Mutating a nanobody against a bacterial peptidylprolyl isomerase

The target is a peptidylprolyl isomerase from a Pseudobdellovibrionaceae bacterium.

Target sequence: MNQPFKVFHILVKHEYEAQDVIKKIHEGMSFTQAAIKFSTCSSARDGGALGSYKPGRFVETFDEAVTVMPMDTISPPIRTQFGFHIILKK

Starting nanobody, numbered sequentially along the chain: QVQLQESGGGLVQAGGSLRLSCAASGTIEGILLWGWYRQAPGKEREFVATISNVDDTDYADSVKGRFTISRDNAKNTVYLQMNSLKPEDTAVYYCAVSLFPMRPGVESMDYWGQGTQVTVSS

Backbone model:
């Protein structure tokens, strides 16, 4: 069985905001700093932490993205009913 | 902490309408999802309707076309307009909220109201 992993995210309202945040992370801003600065989710104060992955708990489109993305990378903007997410899998 | 207060329940005849309200207070800035759930005697609490922070809505099949969820962001209040009520809609209705991007199941909700009784007579 695969080892459990942790899920982090940054939630913004618009896709262009998500693209801007991705750019800042690629330019050297840490995911934690970006989450604190830009995310509208309560997890922002914990660097975007959502805890260990548990199948079936997250909304469908978020969950689908998490299951296919590589470890230690950030996702492209993922749209859900809450806005746009940038996901990190560790 | 978020506090939720439901109102608007009562007794109504089949075919009638009611409007439930749920006012939220406390640390409400992080709410991603508002929901209505209901529990009939002897049954498990079940999903009725949700509305997201961007006004995306979802409904249980049993209430689609009859119930409408909406919210007033300025008043931090969510509403459930219930039309064409049936005796099987009789239940305690609960308001709930989630702070995280979870599916709208009962176990995903972070805070709950105390509930308001809706009774639909034949």
């Amino acid at each position: 069985m695969n080892q459990p992993f942790k899920v982090f995210h940054i939630l913004v309202k618009h896709e262009y905001e998500a693209q801007d945040v991705i750019k800042k992370i690629h330019e050297g801003m840490s995911f934690t700093q970006a989450a604190i600065k830009f995310s509208t989710c309560s997890s922002a104060r914990d660097g975007g932490a959502l805890g260990s992955y548990k199948p079936g708990r997250f909304v469908e489109t978020f969950d689908e993205a998490v299951t296919v993305m590589p470890m230690d990378t950030i996702s492209p903007p993922i749209r859900t009913q809450f806005g746009f997410h940038i996901i990190l899998k560790k | 902490q978020v506090q939720l207060q439901e109102s608007g329940g009562g007794l109504v005849q089949a075919g009638g309408s009611l409007r439930l309200s749920c006012a939220a207070s406390g640390t409400i800035e992080g709410i991603l999802l508002w929901g209505w759930y209901r529990q009939a005697p002897g049954k498990e609490r079940e999903f009725v309707a949700t509305i997201s922070n961007v006004d995306d809505t979802d409904y249980a099949d049993s209430v689609k076309g009859r119930f409408t969820i909406s919210r007033d962001n300025a008043k931090n209040t969510v509403y459930l307009q219930m039309n064409s009520l049936k005796p099987e809609d009789t239940a305690v209705y609960y308001c709930a909220v989630s702070l995280f991007p979870m599916r709208p199941g009962v176990e995903s909700m972070d805070y709950w109201g105390q509930g308001t009784q809706v009774t639909v007579s034949s």

All structures and effects on binding here are computed predictions, untested by experiment.

The first design makes N53W in the binder's CDR2, which is likely beneficial for binding relative to the start. Asparagine rests against target F82 and hydrogen bonds to its backbone. Tryptophan does both and also reaches target L11, V12, K13 and T40, so the gain plausibly comes from its broad ring covering more surface. N53W is carried forward.

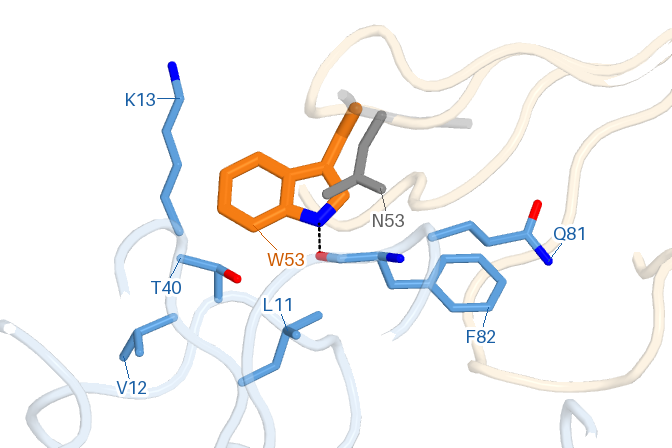
N53W, with the old side chain in gray, the new one in orange, and target L11, V12, K13, T40, Q81 and F82 in blue. Dashes in these pictures mark polar contacts in a single prediction; a bond that most other predictions lack is treated as absent in the text.

The next design combines S52E, L99V and P101T, and in the modeled complex it binds far less favorably than the best design so far. Binder S52 had hydrogen bonded to the backbone of target Q81, while P101 sat among target H9, L50, F82 and H85 with a backbone hydrogen bond to V59. The variant cannot be placed reliably, and no single mutation can be blamed.

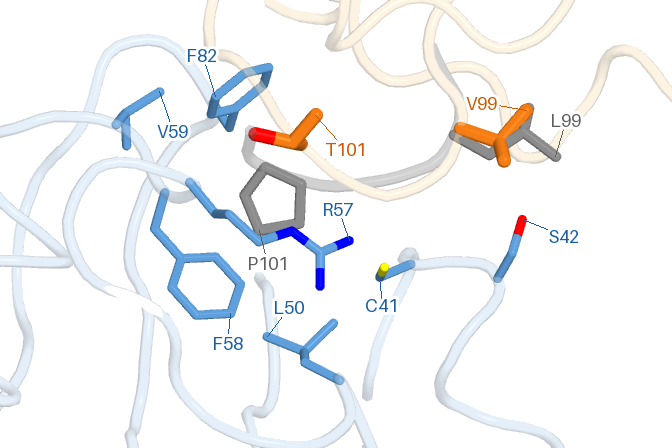
P101T and L99V laid onto the earlier pose, near target S42, L50, V59 and F82.

Introduced into CDR3, L99S lowers the predicted affinity. Both leucine and serine only graze target C41 and S42, but the neighboring binder residue F100 trades its contact with target S42 for L50. The leucine may help position that ring.

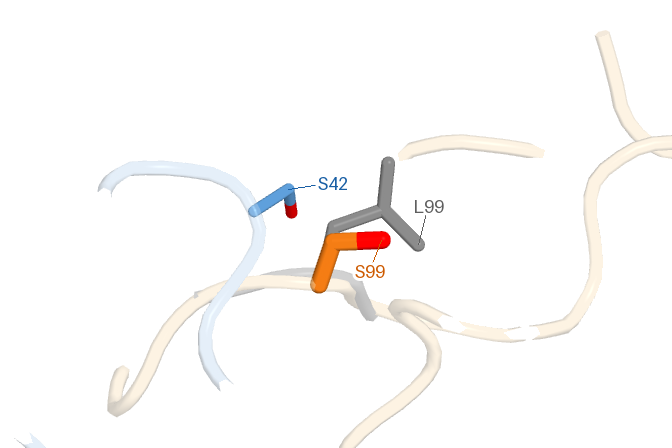
L99S beside target S42.

If E29D is made in CDR1, binding is expected to be comparable. Either acidic side chain just brushes target S42, so shortening it seems to matter little. The binder keeps E29.

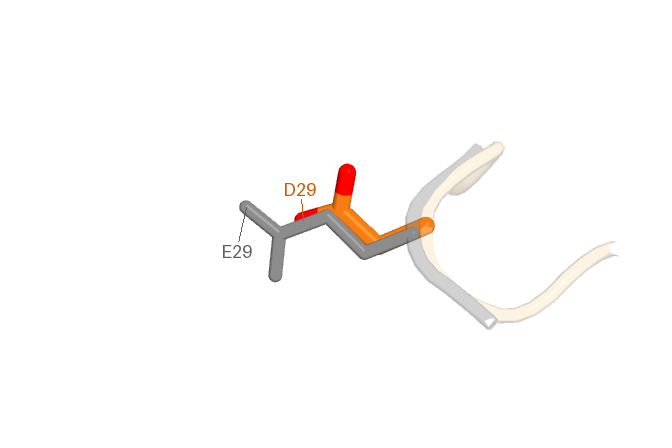
E29D, with no target residue close enough to draw.

P104D in CDR3 is predicted to be strongly detrimental to binding. The proline makes only glancing contact with target Q81, yet the variant has no dependable binding pose. The contacts do not explain this, though proline's rigidity may help shape the loop.

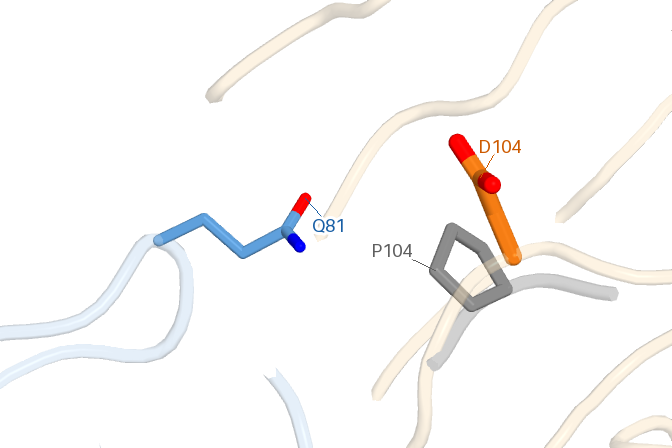
P104D beside target Q81.

In models of the complex, the P101Y variant binds far less favorably than the best design so far, and its position on the target is uncertain. Proline's compact ring fits the pocket lined by target H9, L50, F82 and H85. Tyrosine is probably too bulky there, and may also disturb the backbone hydrogen bond to target V59.

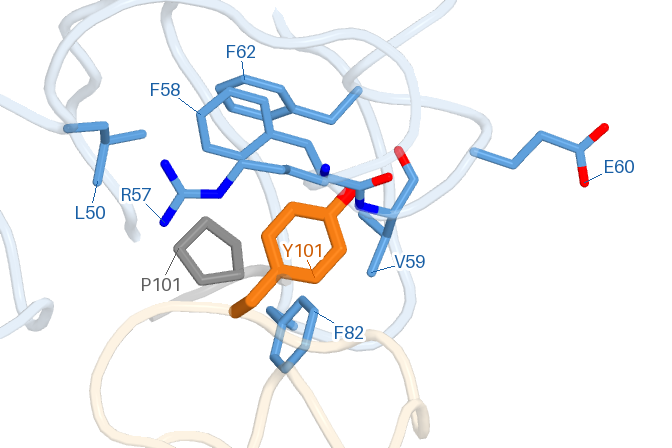
P101Y laid onto the earlier pose, among target L50, F58, V59, F62 and F82.

With L99I, the computed affinity is compromised. Isoleucine skims target C41 and S42 as leucine does, but binder F100 loses its packing against target S42 and S43. Since the two side chains are similarly hydrophobic, shape appears to matter here.

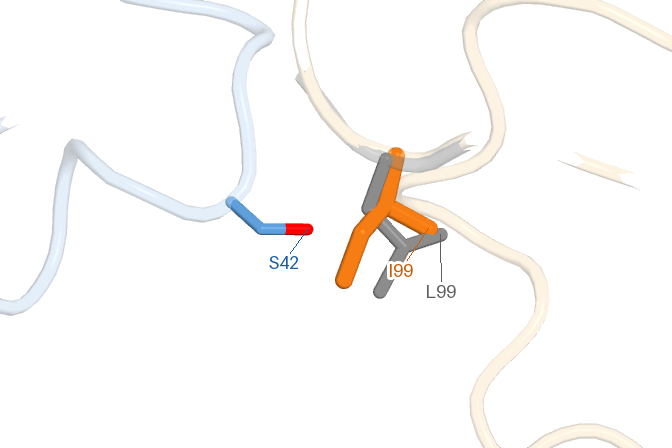
L99I beside target S42.

If G30N is made in CDR1, binding is predicted to be better. Glycine scarcely reaches target T40 and S42, whereas asparagine hydrogen bonds to the T40 backbone and lies against S42. This small polar foothold apparently outweighs binder R103 losing its packing on target G56 and its hydrogen bond to the F58 backbone. G30N joins N53W in the best design so far.

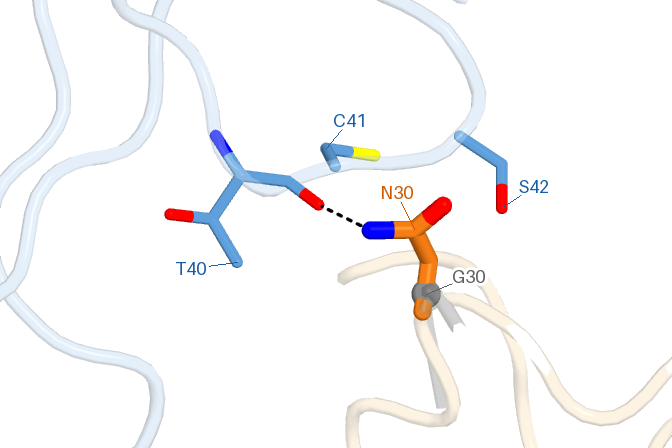
G30N with target T40, C41 and S42.

W53G is expected to be highly detrimental to binding. Glycine gives up the packing against target L11, V12, K13, T40 and F82, along with the hydrogen bond to the F82 backbone. Leaving this position without any stable contact is the likely cause.

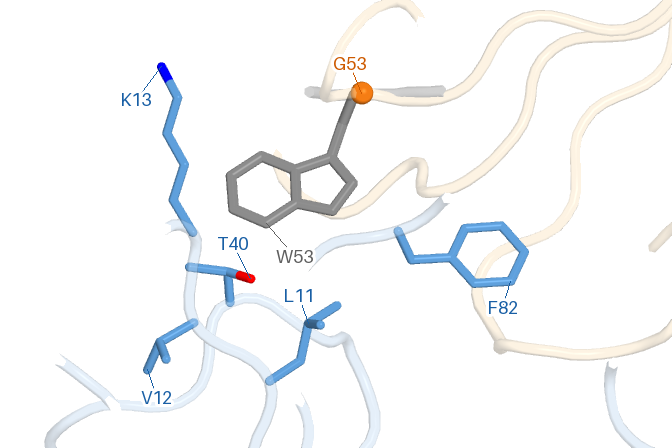
W53G with target L11, V12, K13, T40 and F82.

W53N restores the starting residue, and in the modeled complex this variant binds much less favorably than the best design so far. Asparagine retains the hydrogen bond and packing at target F82 but cannot reach L11, V12, K13 or T40. In this setting the ring's wider coverage seems important, and W53 stays.

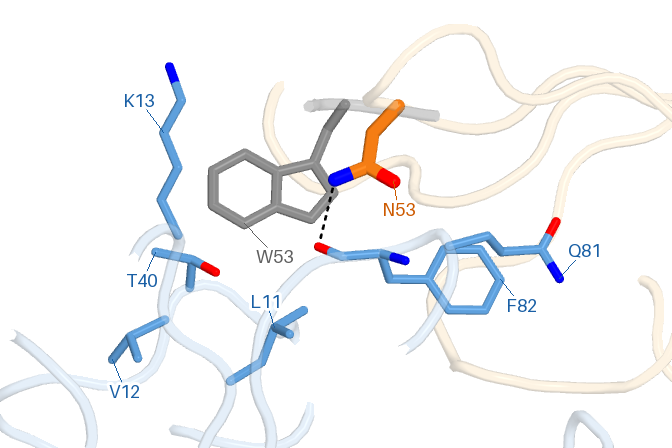
W53N with target L11, V12, K13, T40, Q81 and F82.

Introduced together, V54L, M102Y and S108N improve the predicted affinity. Binder L54 keeps valine's contacts with target K13 and F82, Y102 keeps methionine's with target R57 and F58, and N108 comes just within reach of R57. Elsewhere, binder P101 gains target F58 and binder F100 gains target L50, while W53 loses target L11 and V12. An aromatic ring may suit the flat faces of arginine and phenylalanine, and leucine may fill more space than valine, but their contributions cannot be separated. All three mutations are carried forward.

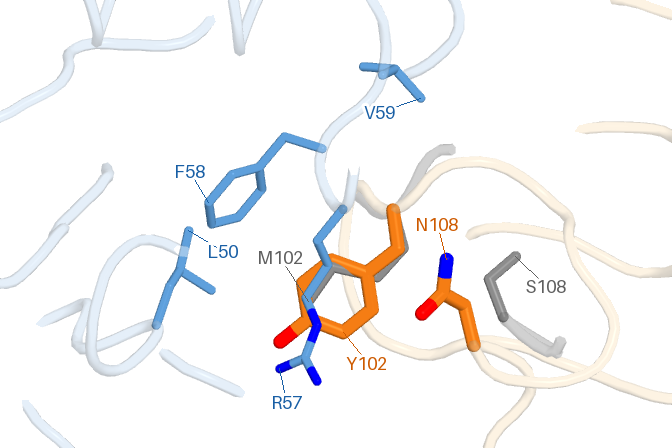
M102Y and S108N with target L50, R57, F58 and V59.

If L99V is made, binding is expected to be poorer. Leucine now sits against target S42, which the shorter valine hardly reaches. Binder F100 also loses target C41 and S42, again suggesting that L99 supports its neighbor.

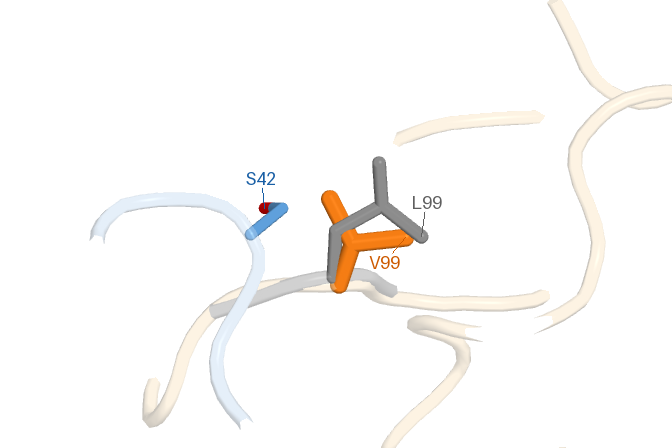
L99V beside target S42.

L99T is predicted to be very detrimental relative to the best design so far. Threonine replaces leucine's packing on target S42 with a hydrogen bond, while binder F100 loses target C41 and binder P101 loses target F58. The new bond seems a poor exchange for looser packing along the loop.

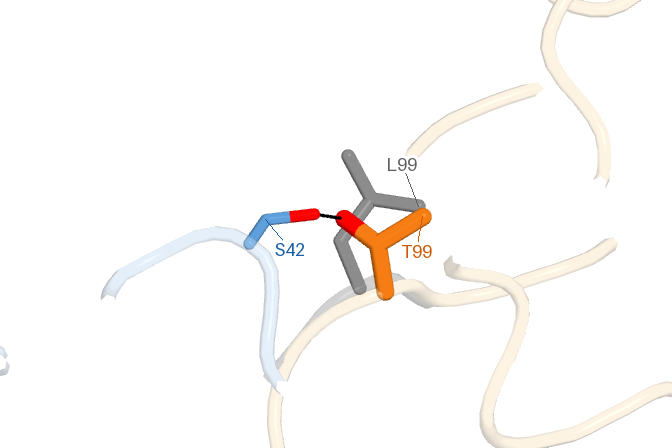
L99T beside target S42.

W53N comes up again, now alongside binder L54, Y102 and N108, and in the modeled complex it binds more favorably than the best design so far. Asparagine gives up target K13 and T40 but keeps both interactions with F82, and binder L54 picks up target Q81. The tryptophan had already lost target L11 and V12, so it may have had less to offer, although the contacts do not fully explain the reversal. N53 is carried forward.

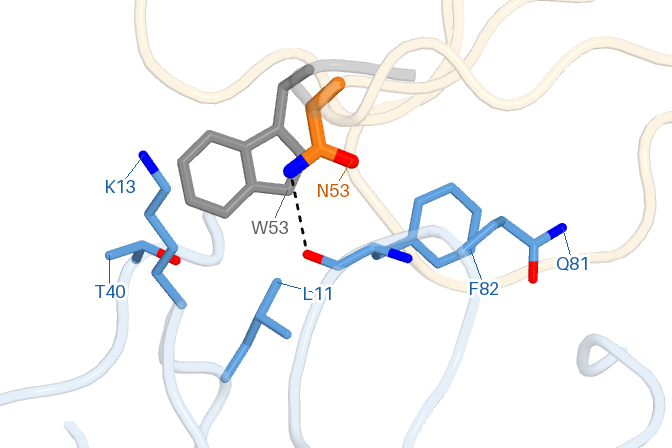
W53N with target L11, K13, T40, Q81 and F82.

Made together, N30S, D58K and F100P sharply reduce the computed affinity. Binder S30 still leans on target S42, and K58 only grazes target Q81. The largest change in contacts is at binder position 100, where phenylalanine covered target C41, S42, S43 and L50 and proline merely brushes L50. That loss is a plausible cause, but this design does not isolate it.

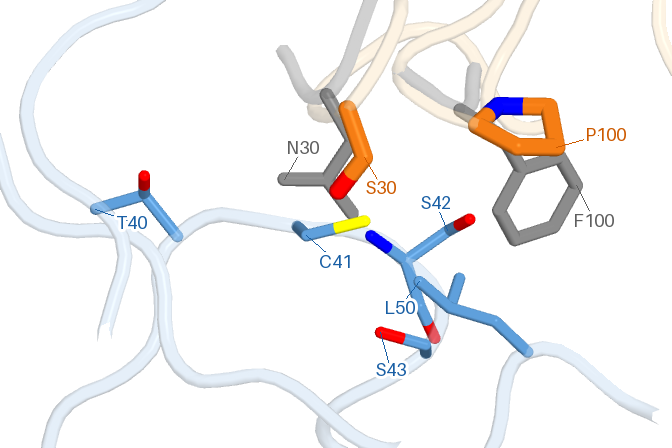
N30S and F100P with target T40, C41, S42, S43 and L50.

If S52H is made in CDR2, binding is predicted to be much poorer. Histidine still touches target Q81 and F82 but lacks serine's hydrogen bond to the Q81 backbone, and binder L54 loses its contact with Q81. A small hydroxyl probably fits this close approach better than a ring.

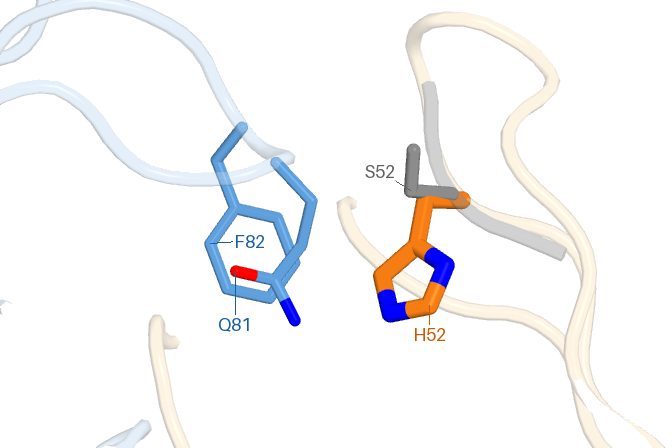
S52H with target Q81 and F82.

S52E, this time alone, is expected to be strongly detrimental to binding. Glutamate likewise stays against target Q81 and F82 without the hydrogen bond, and binder D56 loses its packing on Q81. The missing bond is the common thread with histidine, though a second negative charge near D56 may add to the cost.

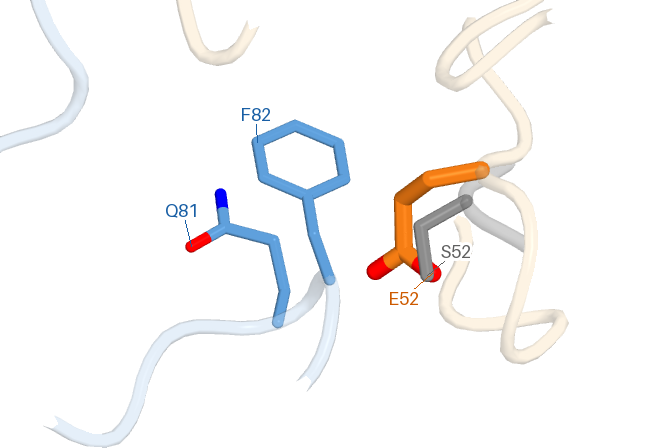
S52E with target Q81 and F82.

A design with L99I, P101N and Y102R is modeled to bind far less favorably than the best design so far. It replaces the leucine against target S42, the proline in the pocket, and the tyrosine against target R57 and F58. No reliable pose emerges, so the new contacts are unknown. A polar residue in a largely aromatic pocket or a positive charge beside target R57 could each contribute.

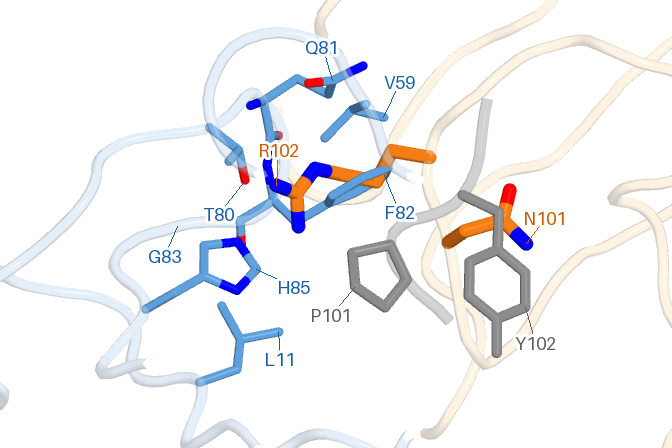
P101N and Y102R laid onto the earlier pose, near target V59, Q81, F82 and H85.

The best design overall carries G30N, V54L, M102Y and S108N, with position 53 back at asparagine. It is predicted to bind far better than the starting nanobody, and its interface is modeled with confidence.

Final sequence: QVQLQESGGGLVQAGGSLRLSCAASGTIENILLWGWYRQAPGKEREFVATISNLDDTDYADSVKGRFTISRDNAKNTVYLQMNSLKPEDTAVYYCAVSLFPYRPGVENMDYWGQGTQVTVSS

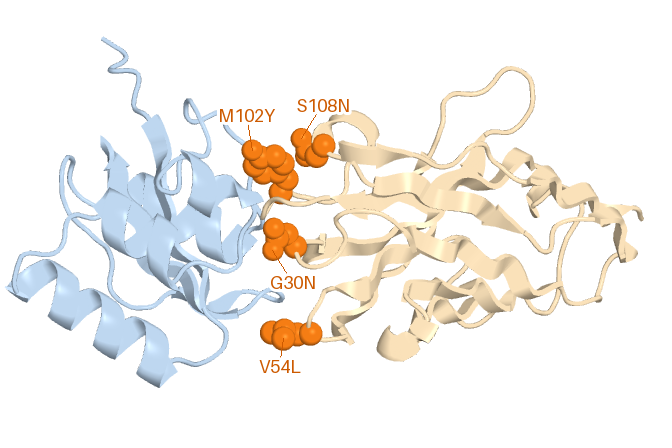
The final complex, with the target in pale blue, the binder in pale orange, and the side chains that differ from the start as orange spheres.

Against this target, the predictions favor a CDR3 built around a compact proline at position 101, seated among target H9, L50, F58, F62, F82 and H85 with a backbone hydrogen bond to V59. Aromatic residues flank it: F100 covers target C41, S42, S43 and L50, and Y102, which arrived only as part of a group, lies against target R57 and F58. Binder R103 adds hydrogen bonds to the backbone of those last two residues. Leucine is preferred at binder position 99, where serine, isoleucine, valine and threonine each cost F100 some contact.

In CDR2, the predictions favor a small hydrogen bonding serine at 52 for the backbone of target Q81, and a residue at 53 that both bonds to and packs against target F82. Whether asparagine or tryptophan serves better depends on the other mutations present. The binder's hydrophobic L32, L33 and L54 also surround target F82, and asparagine is preferred to glycine at binder position 30, beside target S42.

The changes to avoid, by these predictions, are replacing binder P101, putting a bulky or charged residue at 52, removing the side chain at 53, and swapping P104 for aspartate. As L99 and P104 suggest, a residue with little direct contact is not necessarily free to change.